Engineer: The target is a Marinobacter antitoxin Xre/MbcA/ParS-like toxin-binding domain-containing protein, possibly just one domain of it: MTETRATEELREWAIQEAIALFEGDEMAAMKWMRTAQRGLGNRPPQGLMSTPKGIEKVRTLIGRLEHGVIT

The starting binder is a nanobody, numbered sequentially along its chain: QLQLQESGPGLVKPSETLSLTCTVSGGSVLEENDDVGWIRQPPGKGLEWIGDIDDEETTNYNPSLENRVTISVDTSKNQFSLKLSSVTAADTAVYYCARFRHDPSSGSTSMVRGQGTLVTVSS

Here is the predicted structure of the unmutated complex.
Amino acid sequence: MTETRATEELREWAIQEAIALFEGDEMAAMKWMRTAQRGLGNRPPQGLMSTPKGIEKVRTLIGRLEHGVIT
Amino acid sequence: QLQLQESGPGLVKPSETLSLTCTVSGGSVLEENDDVGWIRQPPGKGLEWIGDIDDEETTNYNPSLENRVTISVDTSKNQFSLKLSSVTAADTAVYYCARFRHDPSSGSTSMVRGQGTLVTVSS
């Protein structure tokens, strides 16, 4: 499926937000992306990042984690 | 009172396609903020997400399985389905259909699943 430029930009933004969550540690952020997250119904963030709605769910979870909210 | 029920063959031969259907009652298969999809639990292992499909019928698949997985919806029957091709013994598992509901206000996702159905891949 052809991905739009807007979706690519959202995905890149979400990746940068995850890296920031891990204080610049890209390896830790990418491991988190591959790991099932309870806040996403035990789905890995990476698997949801192909669509705008999935990216939004991941970004929302990252925001909750930045503020210490239980996921 | 959403209910999900899996149906399909419990035995599949290696190299063939595993095919399951989930019948949804007490709600619609296509709801805003919902994804419907499939998870599985191989014997003695944890749950593995297979994939899901949203209200716009856009799919997300587990990258480890995406080359073999198709999830589709039949709104006229209020059902969704899983096809997993080229199965091996490693695909033996209890398969659950599931609904993932995203709550935008809390940012949390909750899950409802069926009772599960064992699918054995064996000669």

Where does it sit?

Analyst: Across helices and loops that present the target's positively charged Arg43, Lys53, Lys57 and Arg64, along with uncharged stretches at Gly39 to Gly41 and Pro44 to Thr51. The structures and every shift in binding are computed predictions, unconfirmed by measurement.

Engineer: What does p.Thr109Ser do in the binder's CDR3?

Analyst: Thr109 shares a backbone hydrogen bond with target Gly39 and rests against Leu40 and Gly41. The mutation ranks level with the parent, meaning the best design so far, which only a better variant replaces. Serine keeps the bond and Leu40 but loses Gly41, so the methyl group seems dispensable.

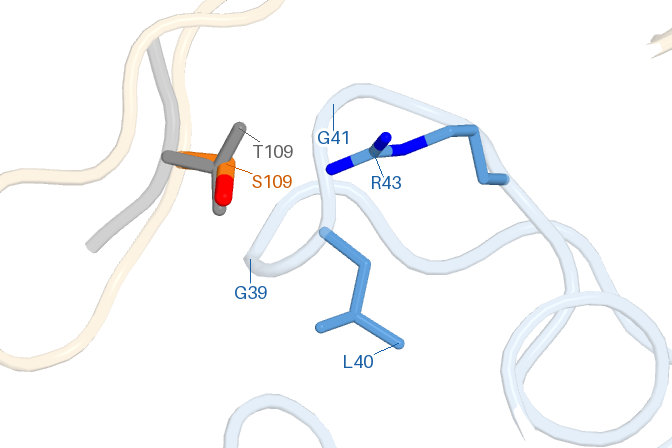
The p.Thr109Ser mutation, old side chain gray and new orange, with target Gly39, Leu40, Gly41 and Arg43 in blue. In every panel, a dashed line is a polar contact in that particular model; the text counts only contacts that most of the models share.

Engineer: And p.Glu56Ala in CDR2?

Analyst: The binder's Glu56 forms a salt bridge with target Lys53. The variant ranks worse. Alanine cannot be placed reliably, but losing the negative charge is a plausible cause.

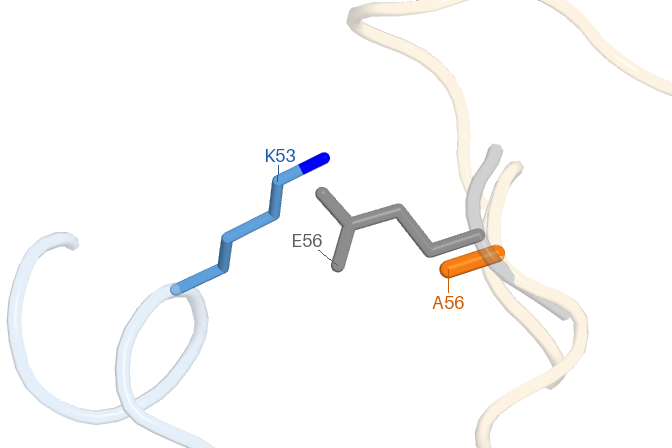
Binder p.Glu56Ala with target Lys53.

Engineer: What about p.Ser106Gln in CDR3?

Analyst: Ser106 hydrogen-bonds through its backbone to target Arg64. The ranking hardly moves. Glutamine only grazes the arginine, suggesting that this bond contributes little.

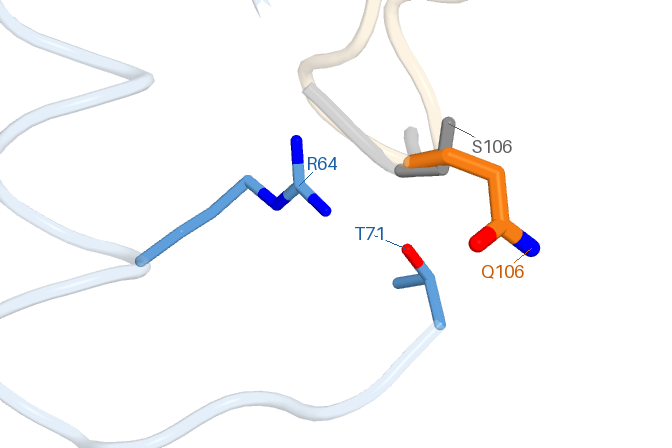
Binder p.Ser106Gln with target Arg64 and Thr71.

Engineer: How does p.Asp55Thr fare in CDR2?

Analyst: Asp55 also makes a salt bridge with target Lys53. This variant is expected to be a weaker binder. Threonine's placement is uncertain, though a neutral side chain presumably cannot replace the charge pairing.

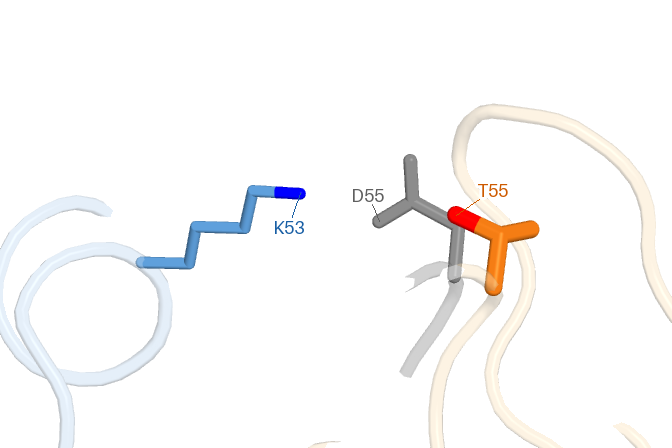
Binder p.Asp55Thr with target Lys53.

Engineer: Back in CDR3, what happens with p.Ser106Thr?

Analyst: The parent's serine has that backbone bond to target Arg64, and threonine ranks about the same. The bond persists, as one might expect of a contact that needs no particular side chain.

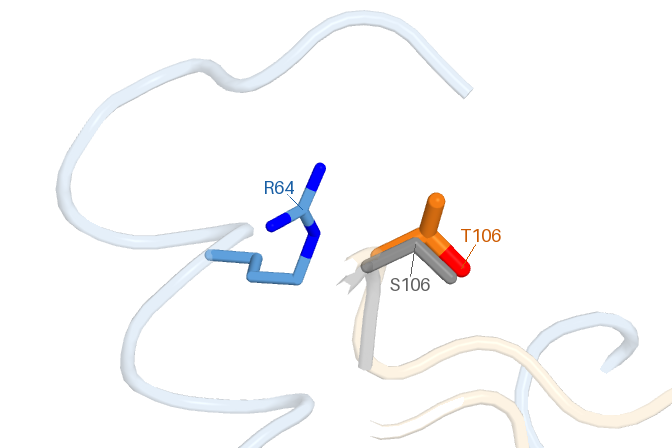
Binder p.Ser106Thr beside target Arg64.

Engineer: And p.His102Trp, in the same loop?

Analyst: His102 lies against target Lys57. Tryptophan ranks better and is carried forward. It keeps Lys57 and also reaches the target's Glu56 and Thr60, so the gain probably comes from a broader ring covering more of the helix.

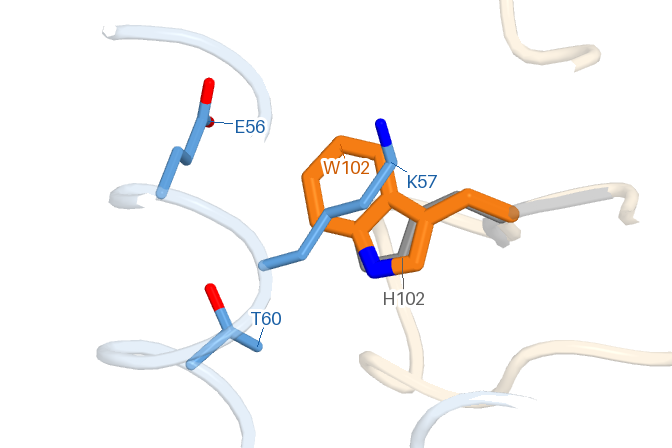
Binder p.His102Trp with target Glu56, Lys57 and Thr60.

Engineer: On that parent, what does p.Glu56Lys do?

Analyst: It reverses the charge of a binder residue paired with target Lys53, and it ranks worse. The new lysine finds no lasting contact. Repulsion may contribute, but alanine's result suggests that losing the acid is enough to hurt.

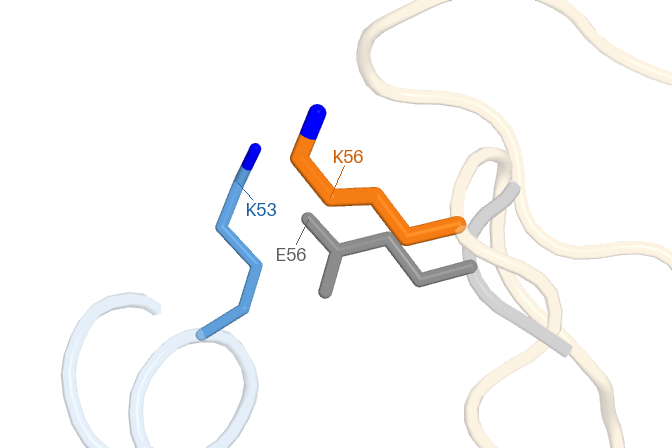
Binder p.Glu56Lys with target Lys53.

Engineer: Next door, what about p.Asp55Tyr?

Analyst: That replaces the other acid bridging to target Lys53. A weaker binder is expected. Tyrosine makes no stable contact, so its ring apparently offers nothing in exchange for the charge.

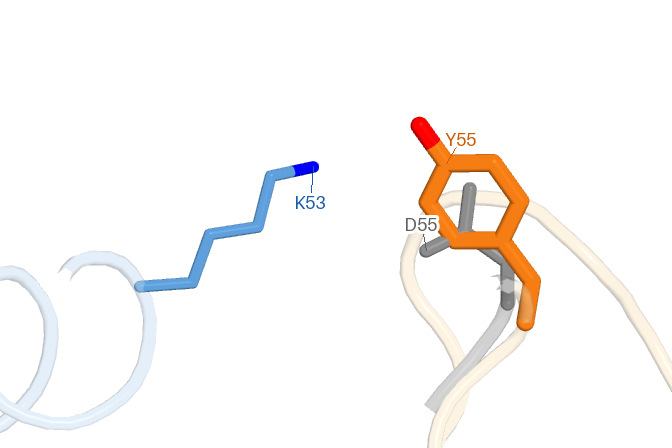
Binder p.Asp55Tyr with target Lys53.

Engineer: What comes of p.Phe100Trp in CDR3?

Analyst: Phe100 sits against target Gly41 and Arg43. The variant is expected to be a stronger binder and becomes the parent. Tryptophan retains both contacts and hydrogen-bonds to the Gly41 backbone, which phenylalanine, lacking a ring NH, cannot do. That likely outweighs two losses: binder Asn60's bond to target Ser50, and binder Thr109's packing against Gly41.

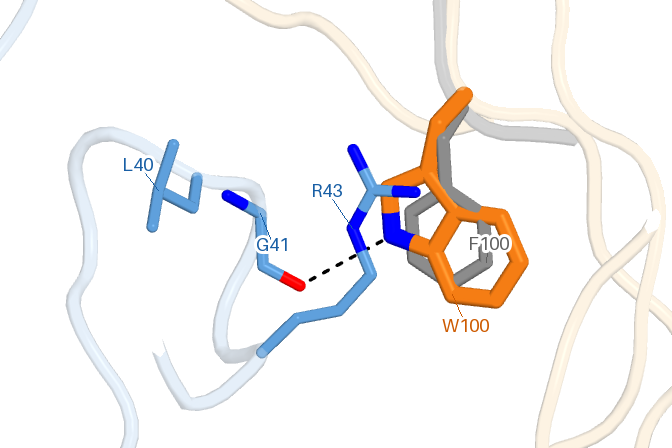
Binder p.Phe100Trp with target Leu40, Gly41 and Arg43.

Engineer: And p.Thr58Gly in CDR2?

Analyst: Thr58 leans on target Thr51. Glycine ranks better and joins both tryptophans in the parent. It scarcely reaches Thr51, but binder Asn60 gains hydrogen bonds to that residue and the target's Ser50 backbone, and binder Glu56 now packs against Lys53. Framework Pro63 loses target Gln46. Removing bulk may let the neighbouring residues settle more snugly.

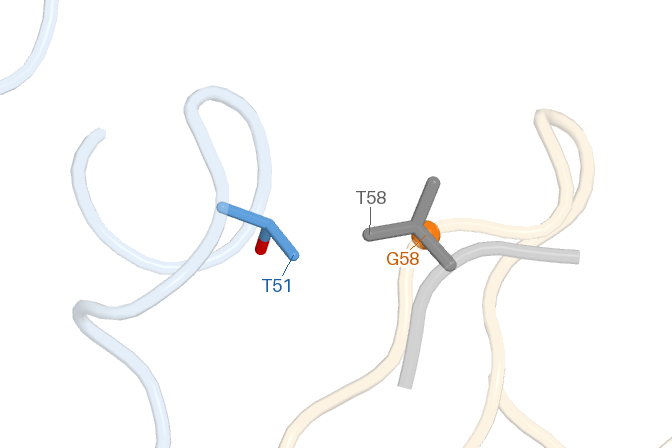
Binder p.Thr58Gly beside target Thr51.

Engineer: How does p.Gly107Trp do in CDR3?

Analyst: Gly107 only brushes target Gly39, Thr60 and Arg64. This round ranks worse. Tryptophan lies against Arg64 and bonds to it through the backbone, and Pro63 regains target Gln46. However, binder Ser105 and Ser106 lose their Arg64 bonds, and Trp102 loses target Glu56. The large ring probably distorts the loop.

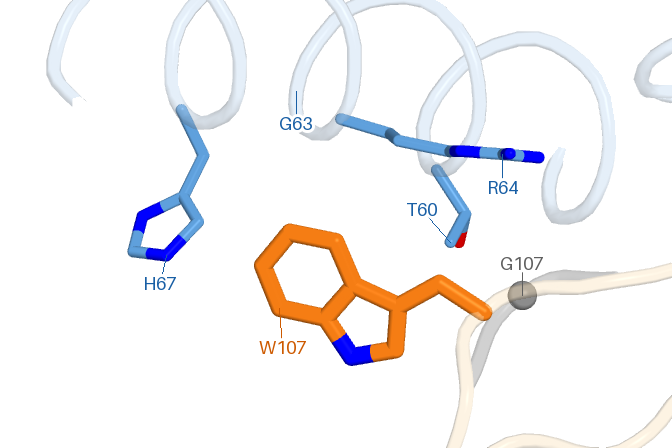
Binder p.Gly107Trp with target Thr60, Gly63, Arg64 and His67.

Engineer: What about p.Gly58Ile?

Analyst: Gly58 has only marginal contact with target Thr51. Isoleucine ranks far worse. It packs against Thr51, but framework Trp49 loses target Leu48, and binder Glu56 stops packing against Lys53. Asn60 bonds to target Ser50's side chain in place of its backbone. A branched residue here seems to act as a wedge, which also fits threonine's ranking below glycine.

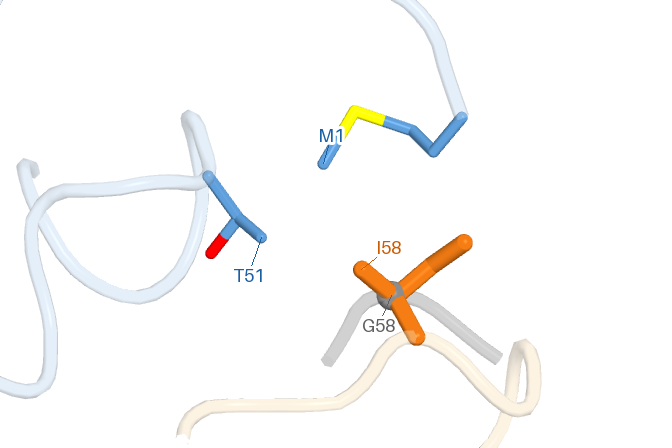
Binder p.Gly58Ile with target Met1 and Thr51.

Engineer: And p.Ser106Gly?

Analyst: Ser106 still offers its backbone to target Arg64. Predicted binding is essentially unchanged. Glycine keeps the bond, again suggesting that the side chain matters little. Binder Ser105 loses its Arg64 bond and binder Glu56 its salt bridge to Lys53; the contacts do not explain why that costs nothing here.

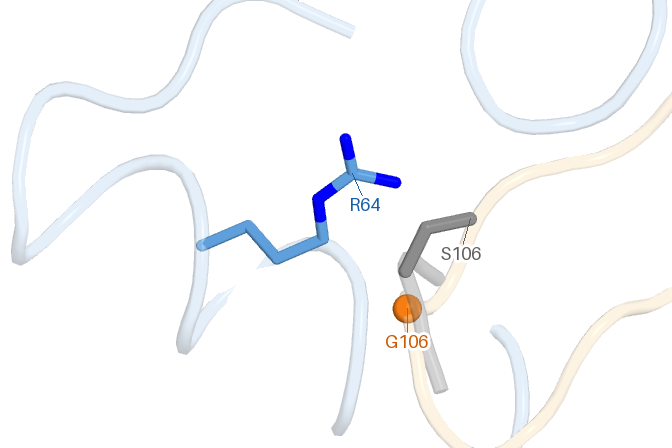
Binder p.Ser106Gly beside target Arg64.

Engineer: In CDR2, what does p.Asp54Ser do?

Analyst: Asp54 just skims target Thr51 and Lys53. The variant is expected to be a far weaker binder. Serine holds no steady contact, and the binder loses Asp55's salt bridge and Glu56's packing with Lys53, plus Asn60's bond to the Ser50 backbone. Binder Asn33 now bonds to Lys53, and binder Glu57 meets Thr51 and Lys53. Asp54 may therefore organise the loop while adding negative charge near the lysine.

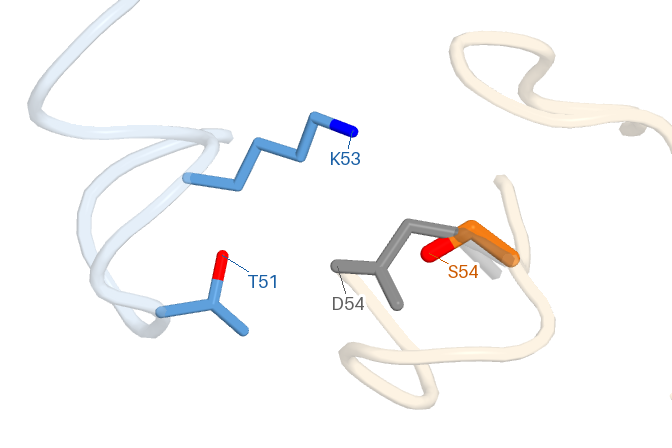
Binder p.Asp54Ser with target Thr51 and Lys53.

Engineer: How does p.Asp55Tyr fare on the current parent?

Analyst: Asp55 still pairs with target Lys53, and tyrosine again ranks worse. It finds no stable partner, binder Glu56 loses both its packing and its salt bridge with Lys53, and Ser105 loses its bond to target Arg64. Every replacement tried here points to a need for the acid.

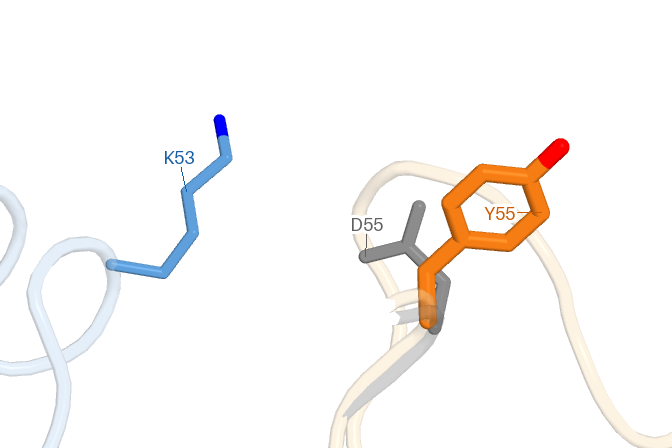
Binder p.Asp55Tyr with target Lys53.

Engineer: What about p.Asn60Ser, also in CDR2?

Analyst: Asn60 rests on target Leu48 and hydrogen-bonds to Thr51 and the Ser50 backbone. Serine ranks on a par with it. It keeps Leu48 and bonds to Ser50, as does the backbone of binder Thr59. Pro63 regains target Gln46, while Ser105 loses its Arg64 bond. The gains and losses apparently balance.

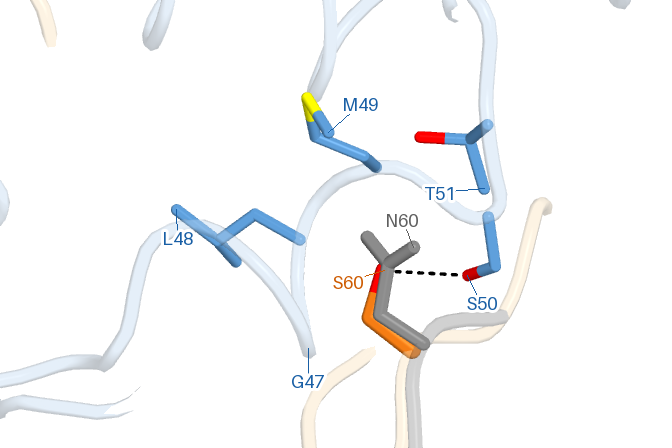
Binder p.Asn60Ser with target Gly47, Leu48, Met49, Ser50 and Thr51.

Engineer: And p.Gly58Ala?

Analyst: Gly58 hardly meets target Thr51, and alanine leaves the ranking about the same. Its methyl group packs against Thr51 without disturbing other contacts. Small size, rather than glycine's flexibility, seems to be what counts.

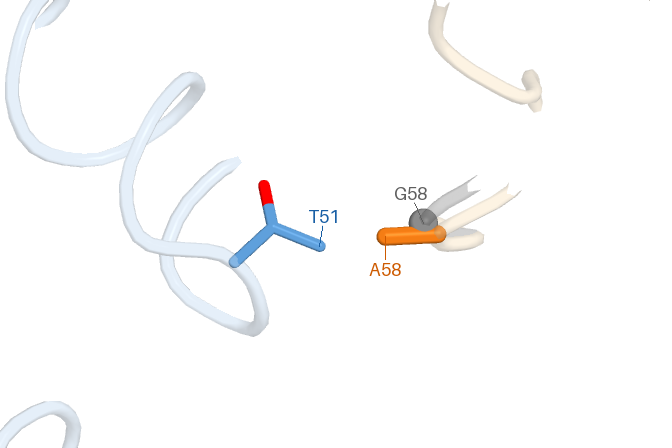
Binder p.Gly58Ala beside target Thr51.

Engineer: What happens with p.Ser105Arg in CDR3?

Analyst: Ser105 has a backbone hydrogen bond to target Arg64. No appreciable change in binding is expected. The new arginine makes no persistent contact, so that bond looks expendable.

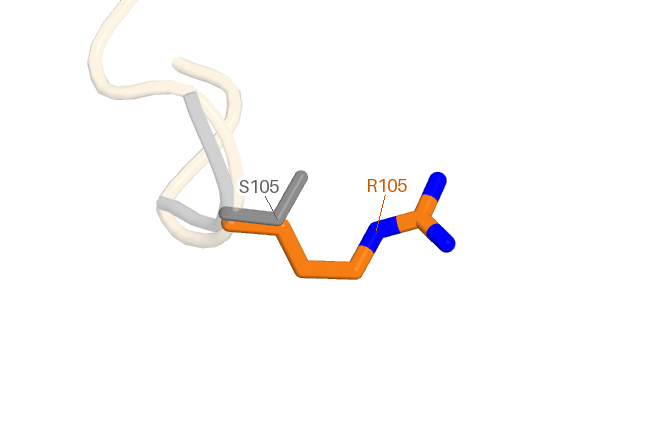
Binder p.Ser105Arg, with no target residue near enough to be drawn.

Engineer: Which design ranks highest overall?

Analyst: The one carrying p.Thr58Gly + p.Phe100Trp + p.His102Trp. It ranks far better than the start, and its interface is predicted with confidence.

Its sequence is: QLQLQESGPGLVKPSETLSLTCTVSGGSVLEENDDVGWIRQPPGKGLEWIGDIDDEEGTNYNPSLENRVTISVDTSKNQFSLKLSSVTAADTAVYYCARWRWDPSSGSTSMVRGQGTLVTVSS

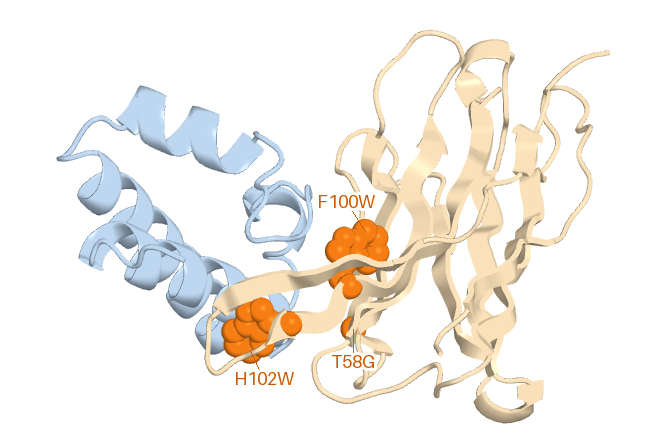
The whole final complex, target pale blue and binder pale orange, with side chains that differ from the start as orange spheres.

Engineer: So what does this target want from a binder?

Analyst: The predictions favor acids at binder positions 54, 55 and 56 around target Lys53, including Asp54 despite its slight direct contact. They prefer tryptophan at 100, where it packs and bonds to target Gly41, and at 102, where it covers the helix around Lys57. Position 58 does best with glycine or alanine, and 60 accepts the small polar asparagine or serine.

The binder's Asp35 pairs with target Arg43 and Lys57, its Asp52 with Arg43, and its Trp49 covers Arg43, Pro44, Gly47 and Leu48, although no round tests those three. Binder positions 105, 106 and 109 tolerate the substitutions tried. The predictions argue against removing or reversing the negative charges near Lys53, placing a branched side chain at 58, or crowding position 107 with tryptophan.